The surface covered by this nanobody is built mostly from the β-strands of its target, a translation elongation factor-like protein from the Parcubacteria group. One part is a nonpolar patch of tyrosine, isoleucine and valine side chains; another is a more polar stretch carrying serine, glutamine and glutamate. All structures and effects on binding described here come from a model, and none has been measured.

Target sequence: MAEKKEQKIADVTHIYGQIKVAILHILKPLGEGQTIHFKGHTTDFTQQVESMQIEHEQVQKVKKGDDIGLKVDKDVRVGDEVFLVEE

Starting nanobody: EVQLVESGGGLVQAGGSLRLSCAASGSTISNNAMGWYRQAPGKQRVVVASIFPGGITLYSNSVKGRFTISRDNAKNTVYLQMNSLKPEDTAVYYCWLEDLDDNLYWGQGTQVTVSS

Predicted starting complex, target first:
């Protein structure tokens, strides 16, 4: 069976656990509506990217070097890796 | 000791605007997440706007395009500009701060009432 190919697109650099938001440092382009996979020692789940904002504006796409806030469906930890789920 | 003091609430007609302020003491806002919850009577508290270190913001879908969160680091104060207000925006608005150790602080709240 073909293994699903995932490309690393971000690192989790900070967590605000009470409001359930992760700060991601973006390594590769990411758009609204894409599915991402959080992976780490205690982390393994997928979710869709529903809303992203940089500074005072909502954005539908982000690029390498951006830092974004993203609402997370489950707990994540600093240092967790984020992959784009393709196919 | 972290303290948050909200102001700027009141009664306004639908379509109107209000600007809420939240003055913080005991912690520097530039290093922490800050924002606003709102809670209507009998309803769950919901986060409506957040601002993070580096100027990153996040809004709930219900307020996008109408509300703008901002901060003035020199005054250690966070603002919420609320435009195009609707009756469903009626709630007590609480300023909150989450520090790097996952401690959450909030103020006493300020009432916003939007009449039709």
């Amino acid at each position: 069976m073909a293994e699903k190919k995932e490309q690393k697109i971000a690192d989790v650099t900070h967590i605000y656990g009470q409001i359930k938001v992760a700060i991601l440092h973006i390594l590769k382009p990411l758009g609204e509506g894409q599915t991402i996979h959080f992976k780490g020692h205690t982390t393994d789940f997928t979710q869709q990217v529903e809303s992203m904002q940089i500074e005072h504006e909502q954005v539908q796409k982000v690029k390498k070097g951006d830092d974004i806030g993203l609402k997370v469906d489950k707990d994540v930890r600093v240092g967790d890796e984020v992959f784009l789920v393709e196919e | 000791e972290v303290q948050l003091v909200e102001s700027g609430g009141g009664l306004v007609q639908a379509g109107g605007s209000l600007r809420l302020s939240c003055a913080a003491s005991g912690s520097t806002i530039s290093n922490n997440a800050m924002g606003w919850y709102r809670q209507a009577p009998g309803k769950q508290r919901v986060v409506v706007a957040s601002i993070f270190p580096g100027g990153i913001t996040l809004y709930s879908n219900s307020v996008k395009g109408r509300f703008t969160i901002s901060r003035d680091n020199a005054k250690n104060t966070v603002y919420l500009q609320m435009n195009s207000l609707k009756p469903e925006d009626t709630a007590v608005y609480y300023c909150w701060l989450e520090d790097l150790d996952d401690n959450l602080y909030w103020g006493q709240g300020t009432q916003v009432t939007v009449s039709s």

Residues are numbered sequentially along each chain, not by an antibody convention. At the outset, the binder's CDR2 covers the nonpolar patch with Phe52, Ile56 and Leu58. Binder Gly55 and Thr57 form backbone hydrogen bonds with target Glu55, while CDR3 lies along the target segment from His14 to Ile19. Each variant is made from the best design so far, the incumbent, and compared with it.

The first variant, L100V in CDR3, leaves predicted binding essentially unchanged. Binder Leu100 rests against target His14, whereas the shorter valine finds no lasting partner. Elsewhere, binder Thr57 gives up some contact with target Glu55 and gains a hydrogen bond to the backbone of target His56. The leucine's contact appears to be worth little, and the starting design remains the incumbent.

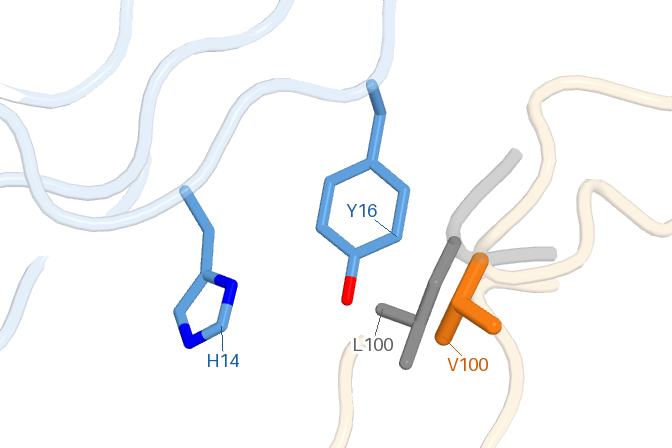
L100V beside target His14 and Tyr16, with the old side chain in gray, the new one in orange and the target's residues in blue. Dashes in these pictures mark polar contacts in a single prediction; some don't hold up in repeat predictions, and the text doesn't count them.

With T57Y in CDR2, predicted binding is stronger. The threonine's hydrogen bonds to target Gln53 and Glu55 give way to an aromatic ring lying against target Glu55 and His56. Binder Tyr59 gains hydrogen bonds to target Gln53 and His56, and binder Thr68 also meets that histidine. Broader coverage of this polar stretch plausibly outweighs losing the bond from binder Lys64 to target Ser51 and the contact of binder Leu100 with target His14. T57Y is carried forward.

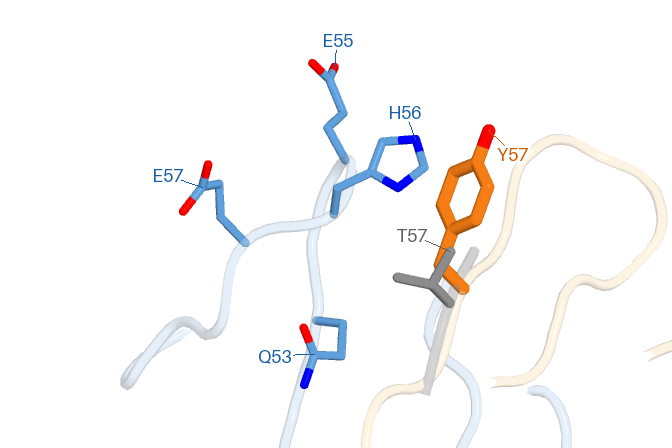
T57Y with target Gln53, Glu55, His56 and Glu57.

L100F has a neutral predicted effect. The leucine now only grazes target His14, and phenylalanine restores that contact, but the backbone of binder Asp102 loses a hydrogen bond to target Gln18. Since neither a smaller nor a larger nonpolar residue matters, position 100 seems peripheral. Leucine stays.

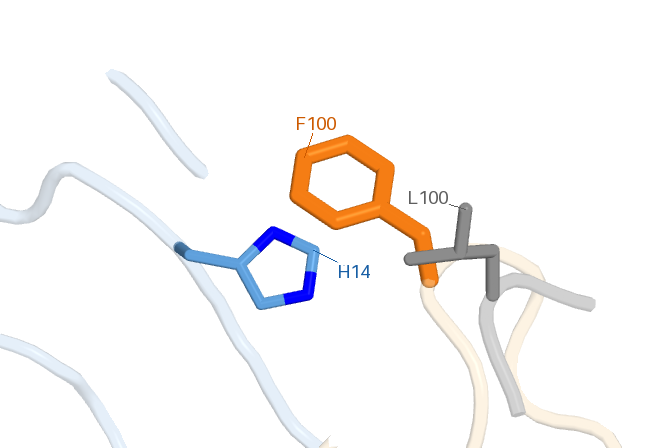
L100F next to target His14.

The CDR2 variant I56L is predicted to bind more weakly. Binder Ile56 nestles against target Ile23, Asp67 and Ile68; with leucine, the model cannot place the binder reliably. The two side chains have the same size but branch at different carbons, which suggests that this site is sensitive to shape.

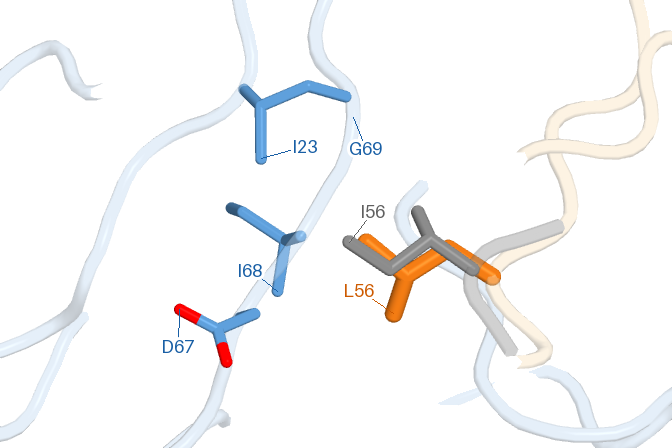
I56L among target Ile23, Asp67, Ile68 and Gly69.

Y59E, also in CDR2, reduces predicted binding. Glutamate keeps the tyrosine's backbone hydrogen bond and contact with target Gln53, but neither touches nor bonds to target His56. The long phenolic side chain probably earns its place by reaching that histidine, and it is retained.

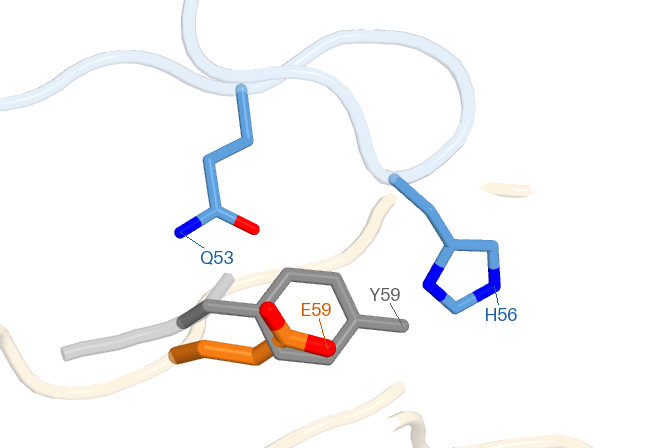
Y59E with target Gln53 and His56.

For E98I in CDR3, the predicted effect is positive. The glutamate touches target Tyr16 and Gln18 and hydrogen-bonds to the target backbone from Gly17 to Ile19. Isoleucine trades those bonds for nonpolar contact with Tyr16 and Ile19. Binder Val47 also reaches target Ile19, while binder Asp102 loses its bond to target Gly17. Stripping water from a carboxylate is costly, and beside so nonpolar a patch the hydrogen bonds may not have repaid that cost. E98I joins T57Y in the incumbent.

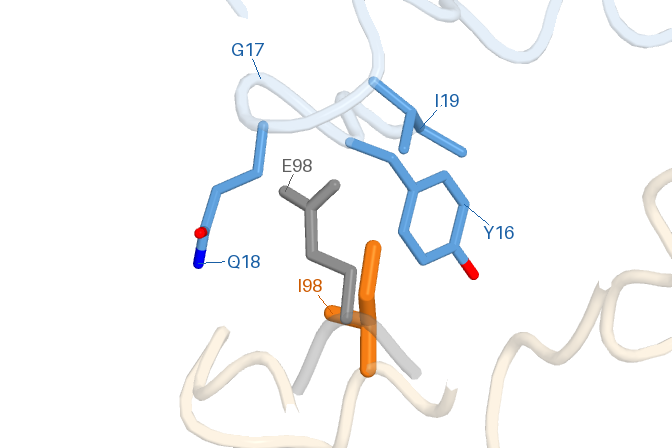
E98I along target Tyr16, Gly17, Gln18 and Ile19.

Predicted binding is about the same with G55R in CDR2. The incumbent's glycine has no persistent partner, and arginine adds a salt bridge to target Glu55. The gain may be cancelled by the cost of desolvating two charges and ordering a flexible side chain. The edit is not kept.

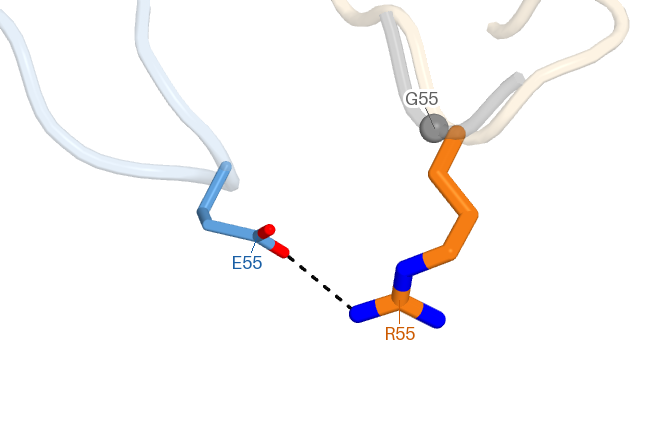
G55R beside target Glu55.

I56M makes predicted binding much weaker. Methionine reaches the same target residues as isoleucine, Ile23, Asp67 and Ile68, but binder Phe52 parts from target Ile23, and target His56 loses both its hydrogen bond with binder Tyr59 and its contact with binder Thr68. The longer, unbranched chain may seat CDR2 differently, so that its neighbours pay the price.

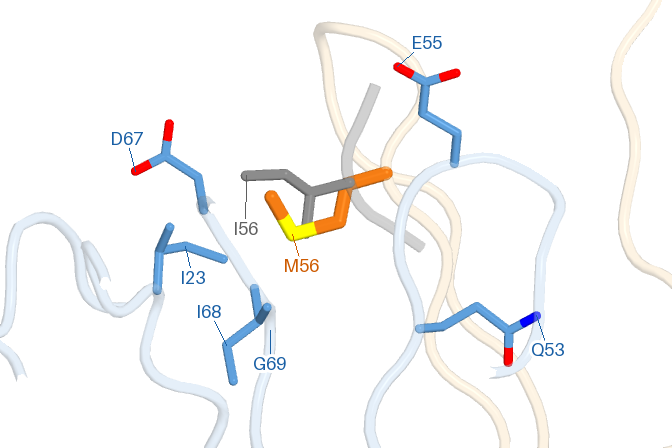
I56M with target Ile23, Gln53, Glu55, Asp67, Ile68 and Gly69.

The predicted effect of S50H in CDR2 is negative. Serine only brushes target Ile19, and histidine does no more than brush Ile19 and Val21. Meanwhile binder Val47 loses its hold on target Ile19. The ring seems to disturb a useful contact without supplying one of its own.

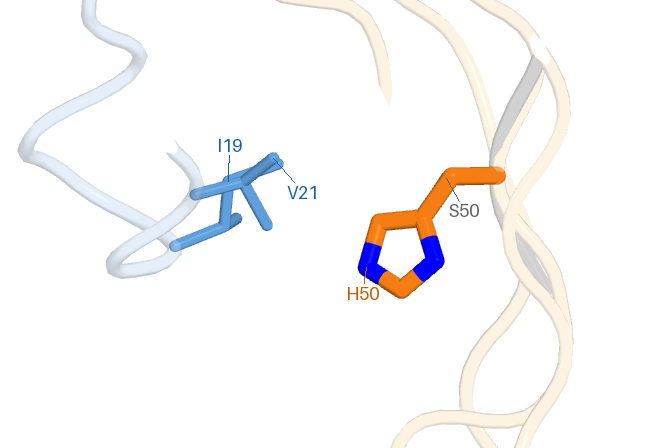
S50H near target Ile19 and Val21.

With F52A, predicted binding is sharply reduced. Binder Phe52 spans target Tyr16, Ile19, Val21 and Ile23, and the alanine variant yields no dependable model of the complex. A methyl group presumably leaves too much of the nonpolar patch uncovered.

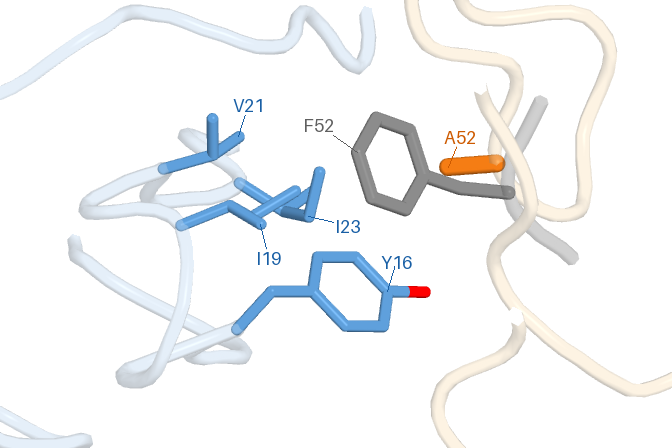
F52A over target Tyr16, Ile19, Val21 and Ile23.

A33L, in CDR1, is predicted to bind far more weakly. The alanine sits directly against target Tyr16, and with leucine the binder's placement becomes uncertain. Crowding is a likely cause: where a methyl group already reaches the target, three more carbons may not fit.

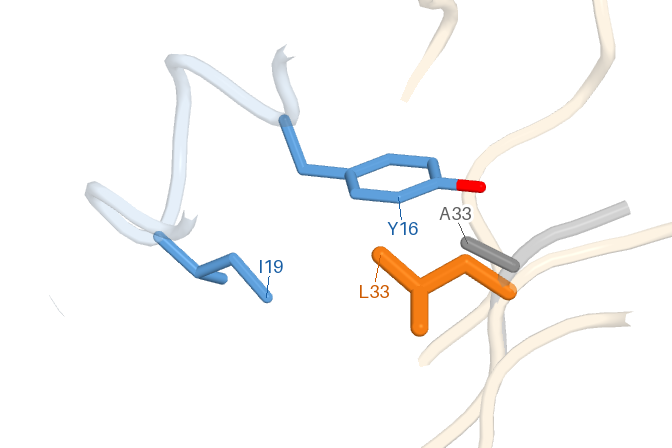
A33L beside target Tyr16 and Ile19.

S50W has a strongly negative predicted effect. Despite its size, tryptophan makes only glancing contact with target Ile19, Val21 and Lys71, and binder Val47 again separates from target Ile19. Both rings tried here cost the same contact, and the larger does more harm, which suggests little room for bulk. Serine stays.

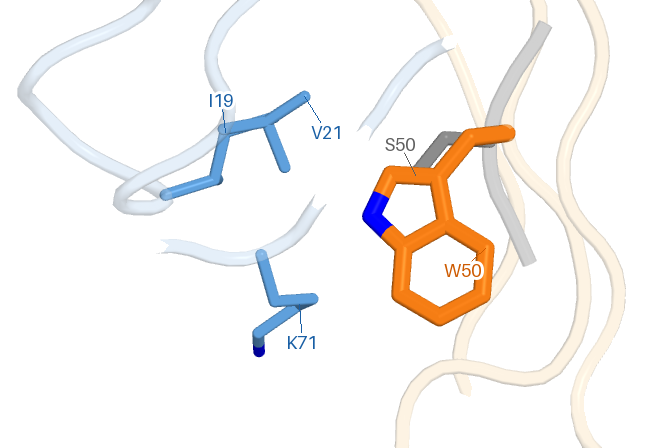
S50W near target Ile19, Val21 and Lys71.

The variant F52W is predicted to bind much more tightly. The binder shifts on the target: where phenylalanine covered target Tyr16, Ile19, Val21 and Ile23, tryptophan lies on Ile23, Ile68 and Gly69. The binder's framework takes over part of the vacated patch, with Tyr37 on target Ile19 and Val47 on target Val21, and binder Gly55 regains its backbone hydrogen bond with target Glu55. In exchange, binder Ala33 leaves target Tyr16, and binder Ile56 leaves target Ile23 and Asp67. Having no side chain, target Gly69 may offer a flat seat for the broad indole, although the benefit probably belongs to the whole rearrangement. F52W is carried forward with T57Y and E98I.

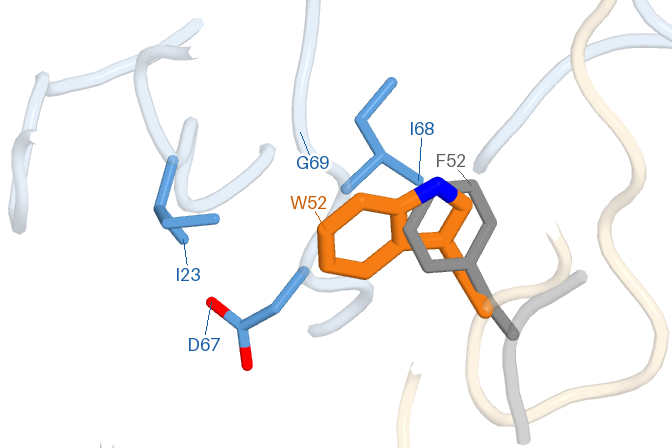
F52W with target Ile23, Asp67, Ile68 and Gly69, the old binder laid onto the new pose.

I56D greatly weakens predicted binding. In the shifted complex, binder Ile56 lies among target Ile54, Val62, Asp66 and Ile68; with aspartate, no trustworthy arrangement emerges. A negative charge would be expected to fare poorly among three aliphatic side chains and another carboxylate.

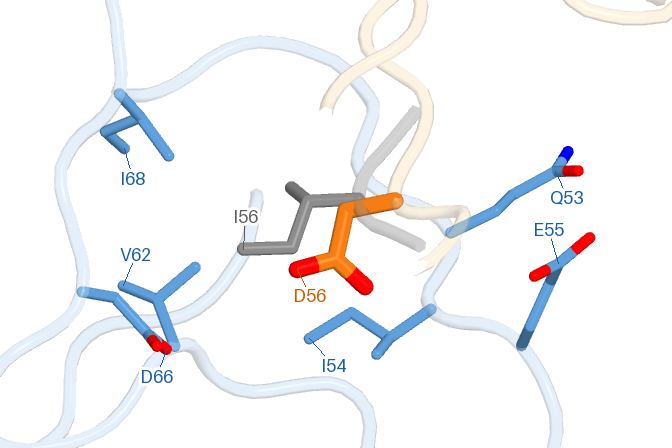
I56D laid onto the earlier design's pose, with target Gln53, Ile54, Glu55, Val62, Asp66 and Ile68.

D102L in CDR3 makes no appreciable difference to predicted binding. Aspartate and leucine both lean on target His14 and both hydrogen-bond to target Tyr16 through their own backbone. A main-chain bond can survive a change of side chain, which may explain the tolerance. The incumbent keeps aspartate.

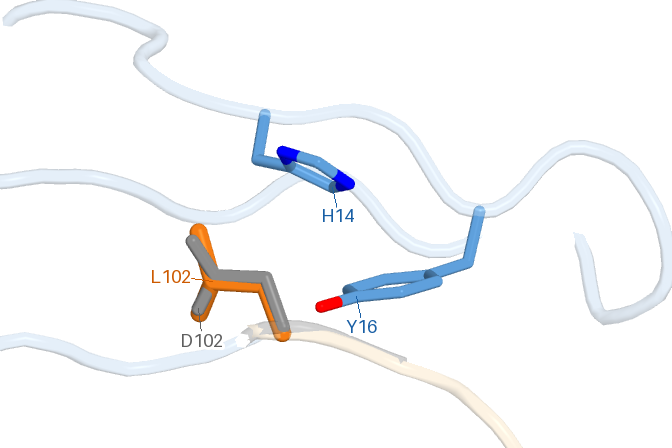
D102L beside target His14 and Tyr16.

Predicted binding is far weaker with I98W. Binder Ile98 now rests on target Tyr16, and the tryptophan variant cannot be positioned with any certainty. Taken with the earlier replacement of glutamate, this suggests a site that suits a nonpolar residue but cannot accommodate an indole.

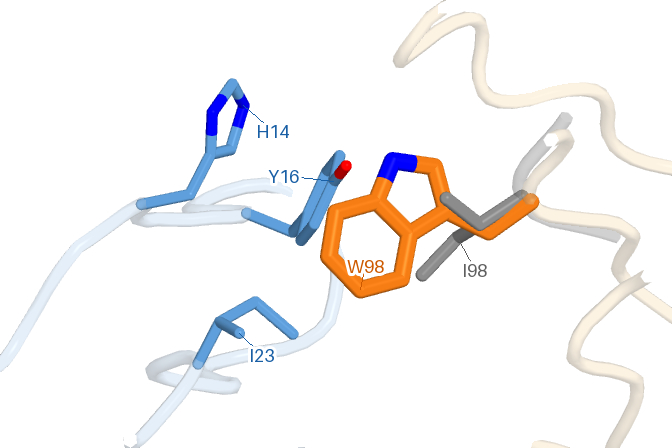
I98W laid onto the earlier design's pose, with target His14, Tyr16 and Ile23.

For N31I in CDR1, the predicted effect is large and negative. Neither residue makes lasting contact with the target. Elsewhere, binder Gly55 loses its backbone bond to target Glu55 and binder Ile56 loses target Ile54, while binder Asp102 gains a hydrogen bond to target Tyr16. An indirect effect on loop shape is possible, but the contacts do not readily explain so large a loss.

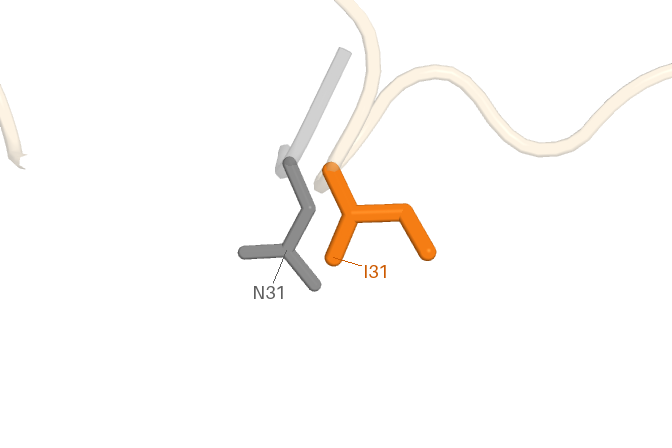
N31I, with no target residue close enough to be drawn.

L104G in CDR3 reduces predicted binding severely. The leucine lies across target Tyr16, Gln18 and Ile19, and without it the model settles on no reliable complex. Glycine removes the side chain and loosens the backbone, and either change could contribute. Leucine is retained.

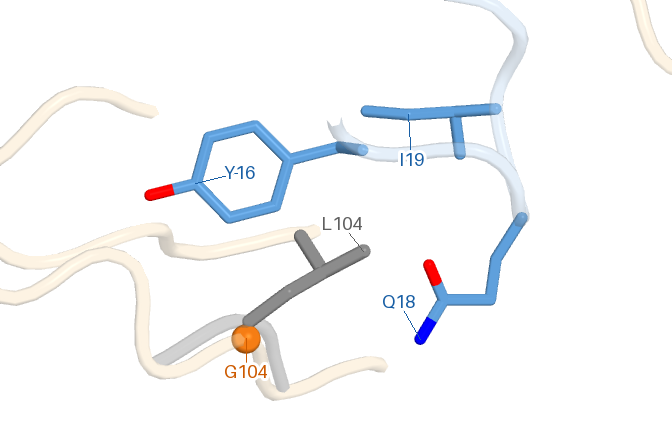
L104G laid onto the earlier design's pose, with target Tyr16, Gln18 and Ile19.

The best design overall is F52W+T57Y+E98I. It is predicted to bind much more tightly than the starting nanobody, and its interface is modelled with confidence.

Final nanobody: EVQLVESGGGLVQAGGSLRLSCAASGSTISNNAMGWYRQAPGKQRVVVASIWPGGIYLYSNSVKGRFTISRDNAKNTVYLQMNSLKPEDTAVYYCWLIDLDDNLYWGQGTQVTVSS

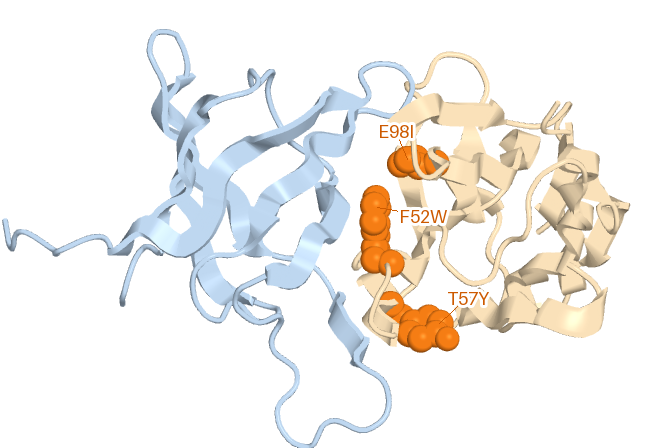
The final complex, with the target in pale blue, the binder in pale orange and the side chains changed by F52W+T57Y+E98I as orange spheres.

Against this target, the predictions favor covering the nonpolar surface with side chains of closely matched size. Binder position 52 calls for a large aromatic residue, best of those tried a tryptophan on target Ile23, Ile68 and Gly69. Position 56 prefers isoleucine even to leucine or methionine. Around target Tyr16 and Ile19, medium-sized aliphatic residues suit binder positions 98 and 104, accompanied by binder Tyr37, Val47 and Trp96, whose contributions remain untested.

Along the polar stretch, the predictions favor tyrosines at binder positions 57 and 59. In the final model, binder Gly55, Tyr57 and Tyr59 pair backbone to backbone with target Glu55, Gln53 and Ser51, respectively. Binder positions 55, 100 and 102 tolerate the edits tried but gain nothing from them, even with a new salt bridge.

The predictions argue against acidic residues at binder positions 56, 59 and 98, against trimming the side chains at 52 or 104, and against tryptophan at 98. Bulk at 33 and 50 is also disfavored, at least before the binder's shift, as is isoleucine in place of binder Asn31, even though that residue has no direct partner on the target.